Substitutions in a minibinder designed against FeoA

The binder covered a surface formed by several strands and flanking helices of FeoA, an Fe2+ transport system protein from Sulfobacillus. All structures and binding effects described here, however plausible, were computed and not measured.

Target sequence: MTLLEADITTLVKIEQISLAYSRMQAIRLGLGPGAQVRVVQKLPHGPVVLNYQGRTIAVGYELAKNILVTPSDERQS

Starting binder, 93 residues: GPAADVKNFEMTRDKEKDGFLVIIYLPRSVMTPRLQKKLKKIARKLGASRVIFKVDEEADKLGGSYSEEEILKFYSEAMPIAAKQQKELAEQQ

Predicted starting complex, target first:
Amino acid sequence: MTLLEADITTLVKIEQISLAYSRMQAIRLGLGPGAQVRVVQKLPHGPVVLNYQGRTIAVGYELAKNILVTPSDERQS
Amino acid sequence: GPAADVKNFEMTRDKEKDGFLVIIYLPRSVMTPRLQKKLKKIARKLGASRVIFKVDEEADKLGGSYSEEEILKFYSEAMPIAAKQQKELAEQQ
């Protein structure tokens, strides 16, 4: 599933980023493959707010659509 | 090529000041003093101690047309949520 589709409050692992530009944006934010992030909130028109290792990161709709994730262990980071 | 999504930012604890650090990425075409001032005002009202702007060089390579209004709407909606998350993290530590 994409990051845009992930449920709020869940921990997800980033598997792949499908477009080169999106991959560079994600890497710049520290969201490369293997990163485990918690979905904090999703807004109706695009932003997905994440927590990653004490950083709060907001990603826009197009970036979130191009990040593939899988559900991860529900342990707290 | 497809228009880049340039509405991304991050917040973290500011190691040097009381508050949080906001890093905002914008394409060069909209990296104007006017937009920076408006975005900084939003962030500081929410408790930001520092706001850093960085050029999104990959967006410049892809080109595109970016609406200042859409950027401001994104940040006005997303920054309060991110600031609340940072405040909650600080309370837990």

The binder's first strand paired with target T56 to G60, and its third helix ran across target P47, L43 and V40. Its N-terminal loop, third strand and second helix met target Y21. Each trial altered the current lead, initially the starting binder.

Trial 1 tested A82→S in the third helix, where alanine packed on target T56. The predicted verdict was a greatly impaired binder. No reliable pose emerged, but a hydroxyl may have been costly to bury at this small nonpolar contact.

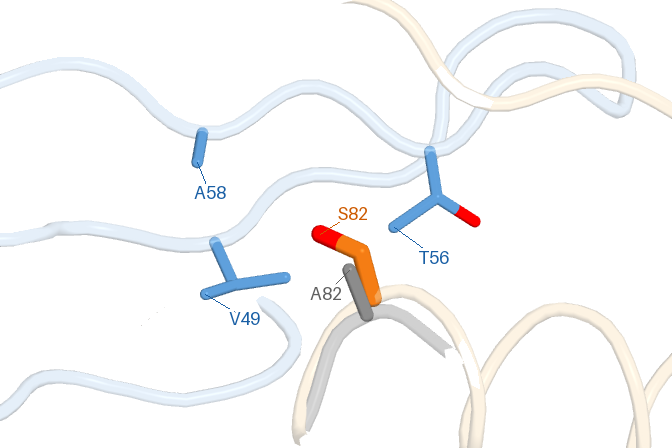
A82→S laid onto the earlier pose near target V49, T56 and A58, with the old side chain gray, the new one orange and target residues blue. In every panel, a dashed line is a polar contact in that particular model; the text follows the consensus of the predictions, so the two can differ.

Trial 2 combined A4→L + D5→V in the N-terminal loop. A4 touched target Y21, while D5 hydrogen-bonded to target Y21, Q25, E62 and L63. With both applied, predicted binding stayed flat. L4 found no steady partner and V5 only grazed the target, but new packing by binder V6 on target Y21 and binder F74 on target A58 may have compensated.

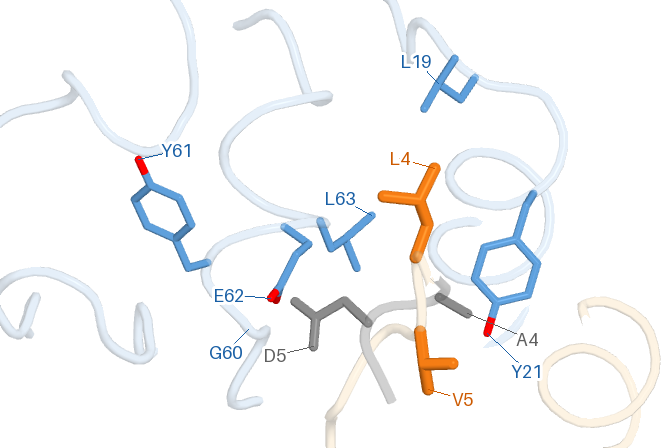
A4→L + D5→V near target Y21, G60, E62 and L63.

Trial 3 introduced Q85→P, replacing a third-helix glutamine that lay against target V40 and T56. This binder was predicted to engage the target less tightly than the current lead. Its placement was uncertain. Proline lacks the amide hydrogen a helix needs and probably distorted this one.

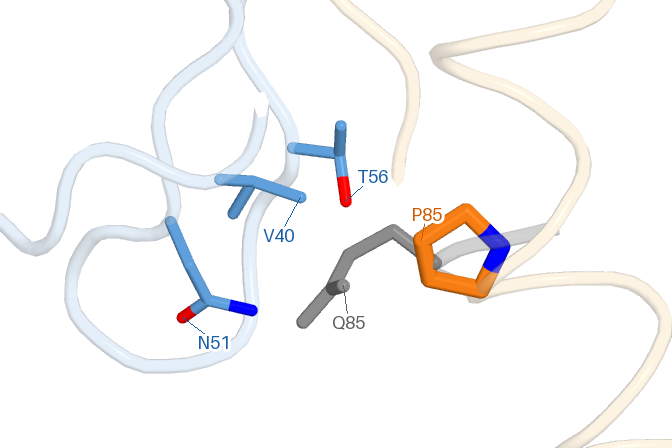
Q85→P near target V40, N51 and T56.

Trial 4 made F74→M + L89→I in the same helix, where F74 rested on target P47 and L89 on target G54. The modelled complex appeared far less stable than the current lead's. With no dependable pose, neither substitution could be singled out, although losing an aromatic ring against proline was a plausible cost.

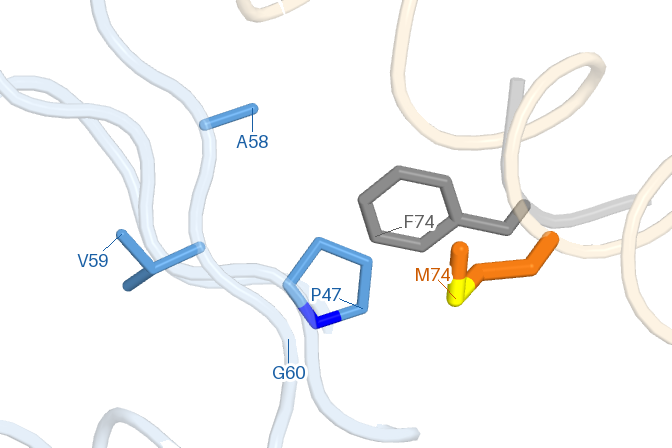
F74→M laid onto the earlier pose near target P47, A58, V59 and G60.

Trial 5 tested Q86→S, also in the third helix. The glutamine hydrogen-bonded to target T56 and the backbone of target G54. Predicted binding dropped. The pose was unresolved, but serine was probably too short to bridge both partners.

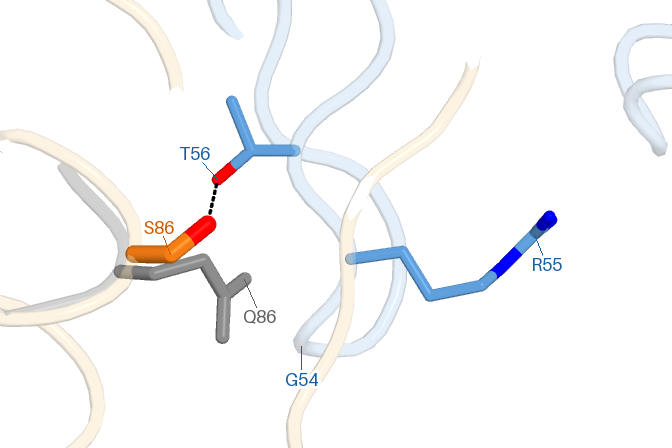
Q86→S near target G54, R55 and T56.

Trial 6 paired Y25→F + L62→M. Binder Y25, in the second strand, packed on target R28 and L29, and binder L62, in the second helix, on target Y21. The edited binder was expected to bind about as strongly as before. Both replacements kept those contacts, suggesting that the tyrosine hydroxyl was dispensable.

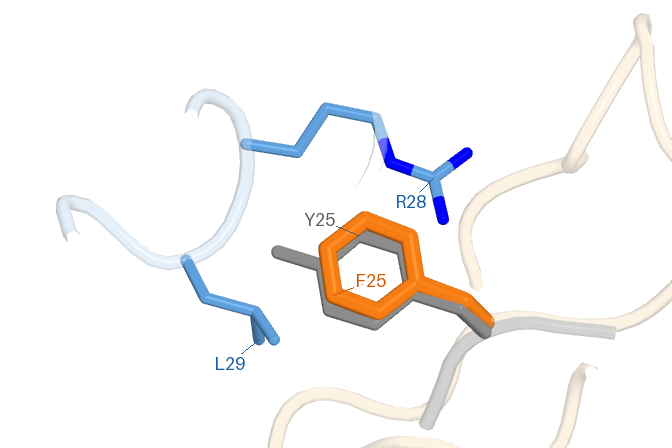
Y25→F near target R28 and L29.

Trial 7 combined E10→P + A82→L. E10, in the first strand, formed a salt bridge with target R55 and touched target I57, while A82 sat on target T56. The computed verdict was an impaired binder. No trustworthy pose was obtained. Proline removed the charge and could have disturbed the strand, while leucine could have crowded T56.

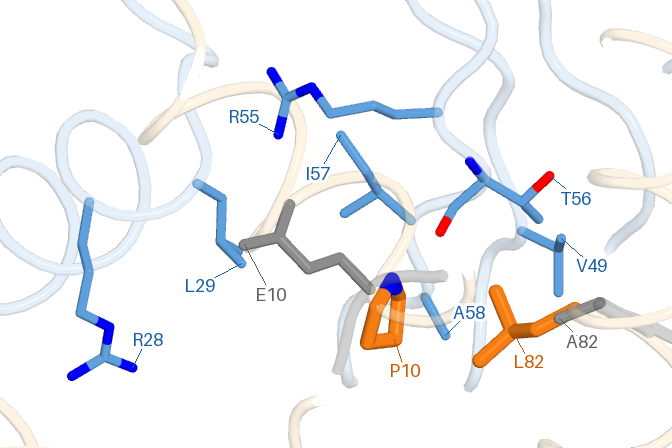
E10→P + A82→L laid onto the earlier pose near target R55, T56, I57 and A58.

Trial 8 made L62→I at the binder's second-helix contact with target Y21. Predicted binding went up, and the variant became the current lead. Isoleucine still packed on Y21, now joined by binder D5, although binder D5 and N8 each lost a hydrogen bond to the target backbone. The branched side chain may have fitted the ring better, but the contacts did not clearly explain the gain.

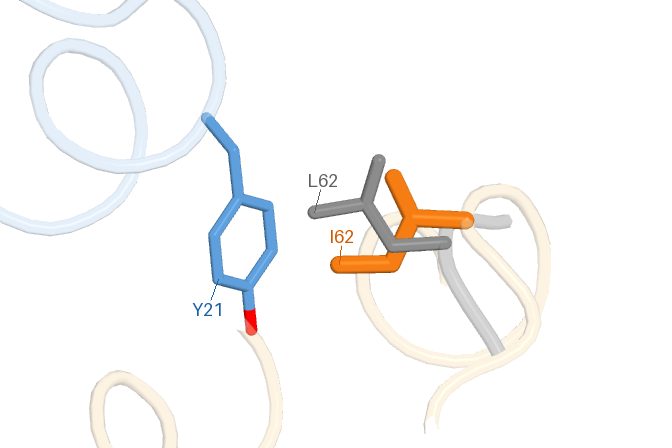
L62→I beside target Y21.

Trial 9 tested N8→Q in the first strand, where asparagine now lay against target L29 and L63. The variant was predicted to engage the target about as tightly as the current lead and was not kept. Glutamine retained L29 and reached a hydrogen bond with target R28, perhaps merely offsetting the loss of L63.

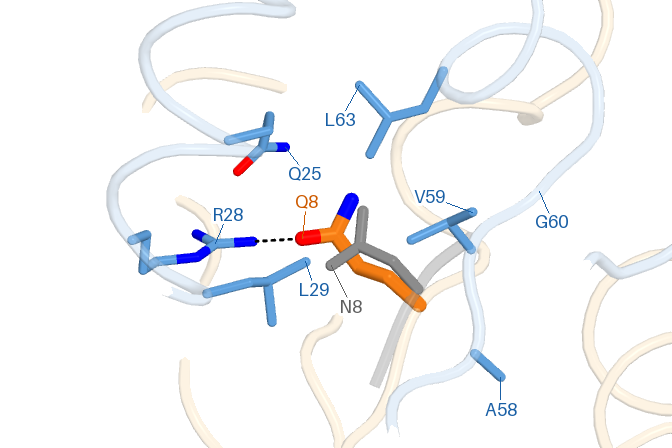
N8→Q near target R28, L29 and L63.

Trial 10 made N8→Q + T12→R, replacing that asparagine and a first-strand threonine that only brushed target G54 and R55. The modelled complex appeared more stable than the current lead's, and both substitutions were carried forward. Q8 behaved as before, while R12 packed on R55. Since N8→Q alone had been neutral, the longer side chain at position 12 probably supplied the gain, despite the like charges.

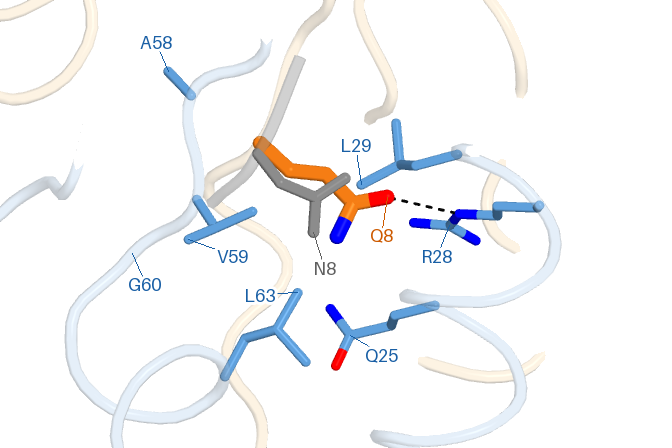
N8→Q near target Q25, R28, L29 and L63.

Trial 11 introduced A4→F at a loop position that by then scarcely touched target Y21. Predicted binding dropped. The ring packed on target Y21 and E62, but hydrogen bonds from binder D5 to target Q25 and L63, and from binder Q8 to target R28, disappeared. Its bulk apparently displaced its neighbours.

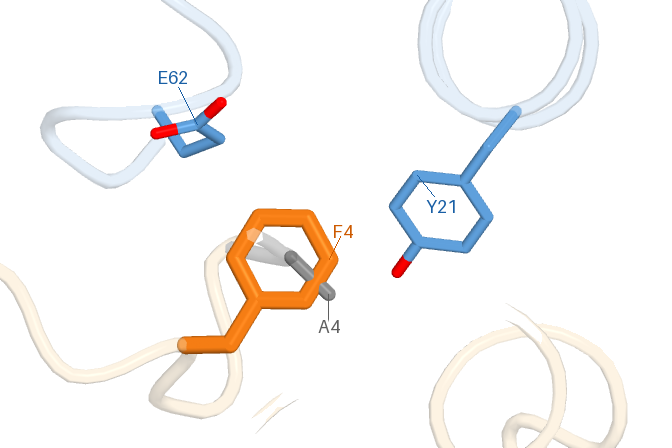
A4→F near target Y21 and E62, with the old binder laid onto the new pose.

Trial 12 tested Q86→N, shortening the side chain that bridged target G54 and T56. This binder was expected to bind far less strongly. Asparagine kept only the T56 hydrogen bond. Binder I81 also left target V49, binder A82 left T56, and binder Q8 lost its bond to target R28. Together with the serine result, this suggested that glutamine's full reach was needed.

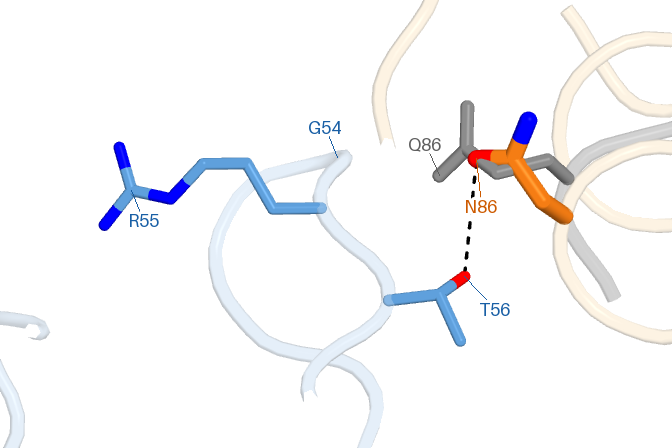
Q86→N near target G54, R55 and T56.

Trial 13 combined R12→F + A78→G. R12 packed on target R55, and A78, in the third helix, on target P47. The predicted verdict was an improved binder, which became the current lead. F12 lay on R55 without charge repulsion. G78 made little contact, but binder F74 gained target G60 and binder E77 gained target L43, as though the helix had settled closer. Either substitution could have been responsible.

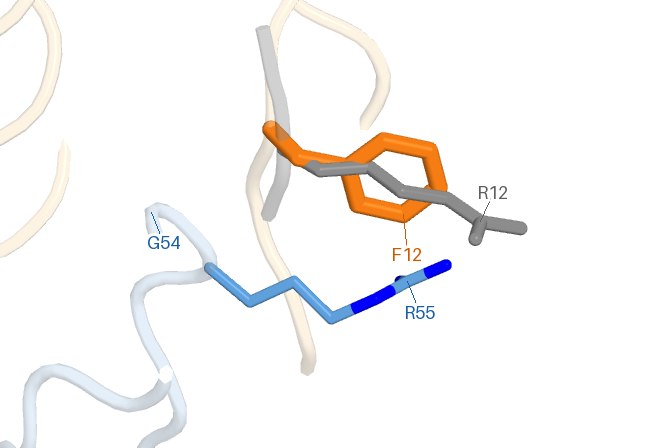
R12→F near target G54 and R55.

Trial 14 made F12→A, removing the ring that lay on target R55. Predicted binding went down. Alanine hardly reached R55, and binder D5 lost its hydrogen bond to target Q25. Position 12 thus seemed to need a side chain large enough to cover the arginine.

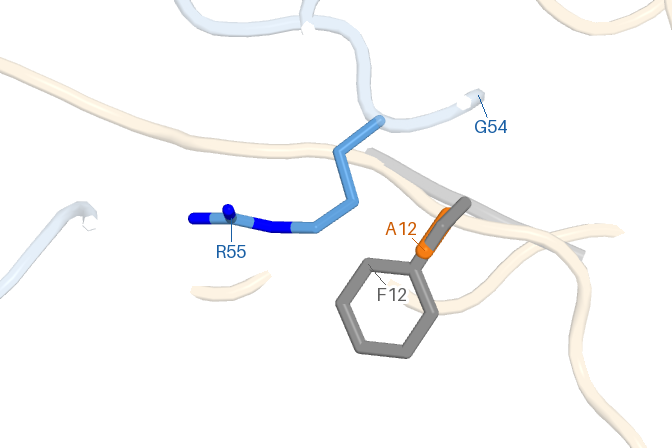
F12→A near target G54 and R55.

Trial 15 paired F9→M + D56→Y. F9 packed on target A58 and paired with its backbone. Binder D56, in the third strand, hydrogen-bonded to target Y21 and formed a salt bridge with target R28. The variant was predicted to engage the target far less tightly than the current lead. M9 kept the A58 contacts, whereas Y56 merely packed on target Q25 and R28. Losing both polar links was a likely cost, though F9→M may have contributed.

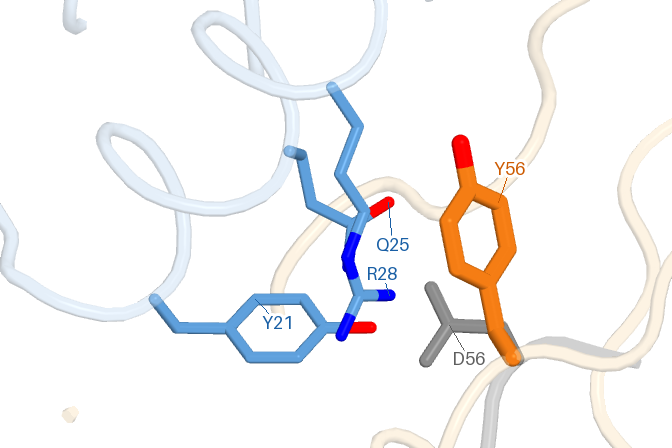
D56→Y near target Y21, Q25 and R28.

Trial 16 tested D5→N. The loop aspartate lay against target G60 and E62 and hydrogen-bonded to target Q25, Y61 and E62. The modelled complex appeared more stable, making this the current lead. N5 hydrogen-bonded to E62, binder K7 gained a salt bridge to it, and binder V6 and Q8 packed on target Y21 and V59, respectively. The amide probably relieved repulsion from E62 while keeping a polar contact that valine could not offer.

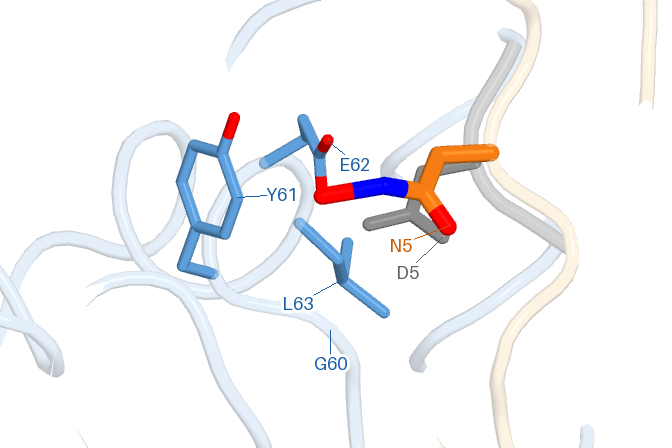
D5→N near target G60, Y61, E62 and L63.

Trial 17 made F9→L at the first-strand residue that paired with and packed on target A58. Predicted binding dropped sharply. Leucine preserved both contacts, yet binder V6 and D56 stopped packing on target Y21, and binder Q8 left target V59. The ring may have held the surrounding interface in shape, which would also fit the methionine variant.

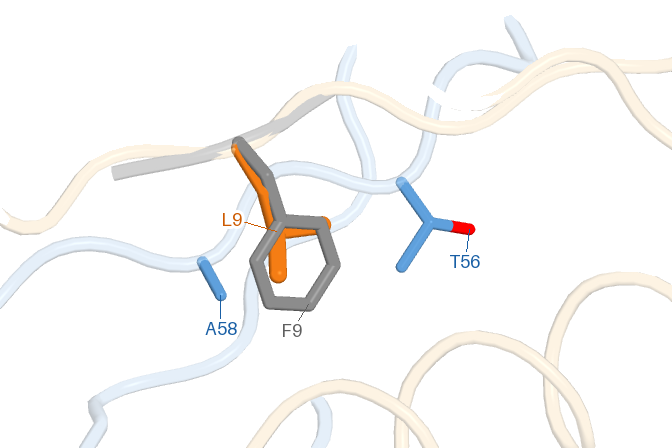
F9→L near target T56 and A58.

Trial 18 combined Q8→M + I81→Y. Q8 hydrogen-bonded to target R28 and touched target L29 and V59, while I81, in the third helix, covered target Q41, L43 and V49. The edited binder was expected to bind far less strongly. M8 packed on target Q25 and L29 without the hydrogen bond, Y81 missed V49, and binder K7 lost its salt bridge to target E62. Lost polarity, excess bulk or both could have been the cause.

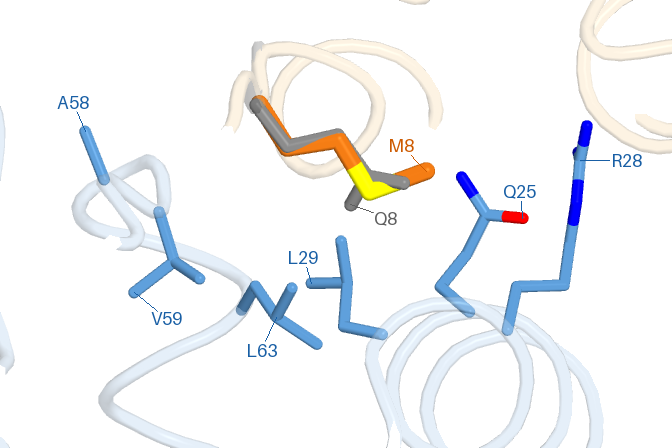
Q8→M near target Q25, R28, L29 and V59.

The best design came from trial 16 and carried D5→N + N8→Q + T12→F + L62→I + A78→G. It was predicted to bind far better than the starting binder, with a confidently modelled interface.

Final binder: GPAANVKQFEMFRDKEKDGFLVIIYLPRSVMTPRLQKKLKKIARKLGASRVIFKVDEEADKIGGSYSEEEILKFYSEGMPIAAKQQKELAEQQ

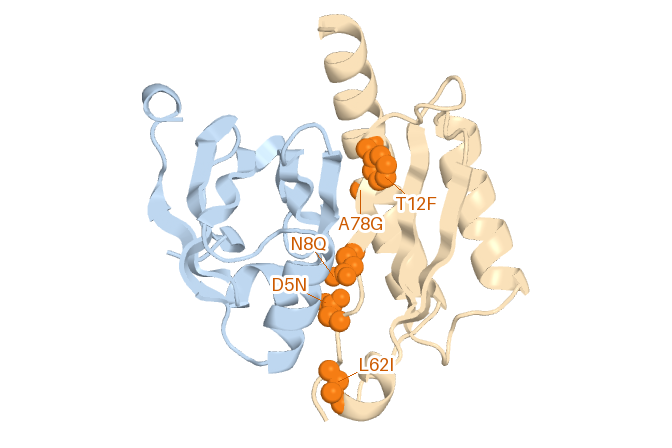
The final complex, with the target pale blue, the binder pale orange and side chains that differ from the start as orange spheres.

Overall, the predictions favored a binder strand paired with target T56, A58 and G60, carrying phenylalanine at position 9 and a large side chain, such as phenylalanine, at position 12 over target R55. They favored a neutral amide at binder position 5 beside target E62, and isoleucine at binder position 62 against target Y21. In the third helix, they favored a small nonpolar residue at 82 and a full-length glutamine at 86, reaching target G54 and T56. Binder Q8, E10, D56, F74, I81 and L89 also carried the modelled interface, but the case for keeping them rested on paired substitutions. The predictions disfavored proline in the contacting helix, a bulky ring at position 4, serine at 82, leucine at 9 and shorter side chains at 12 or 86.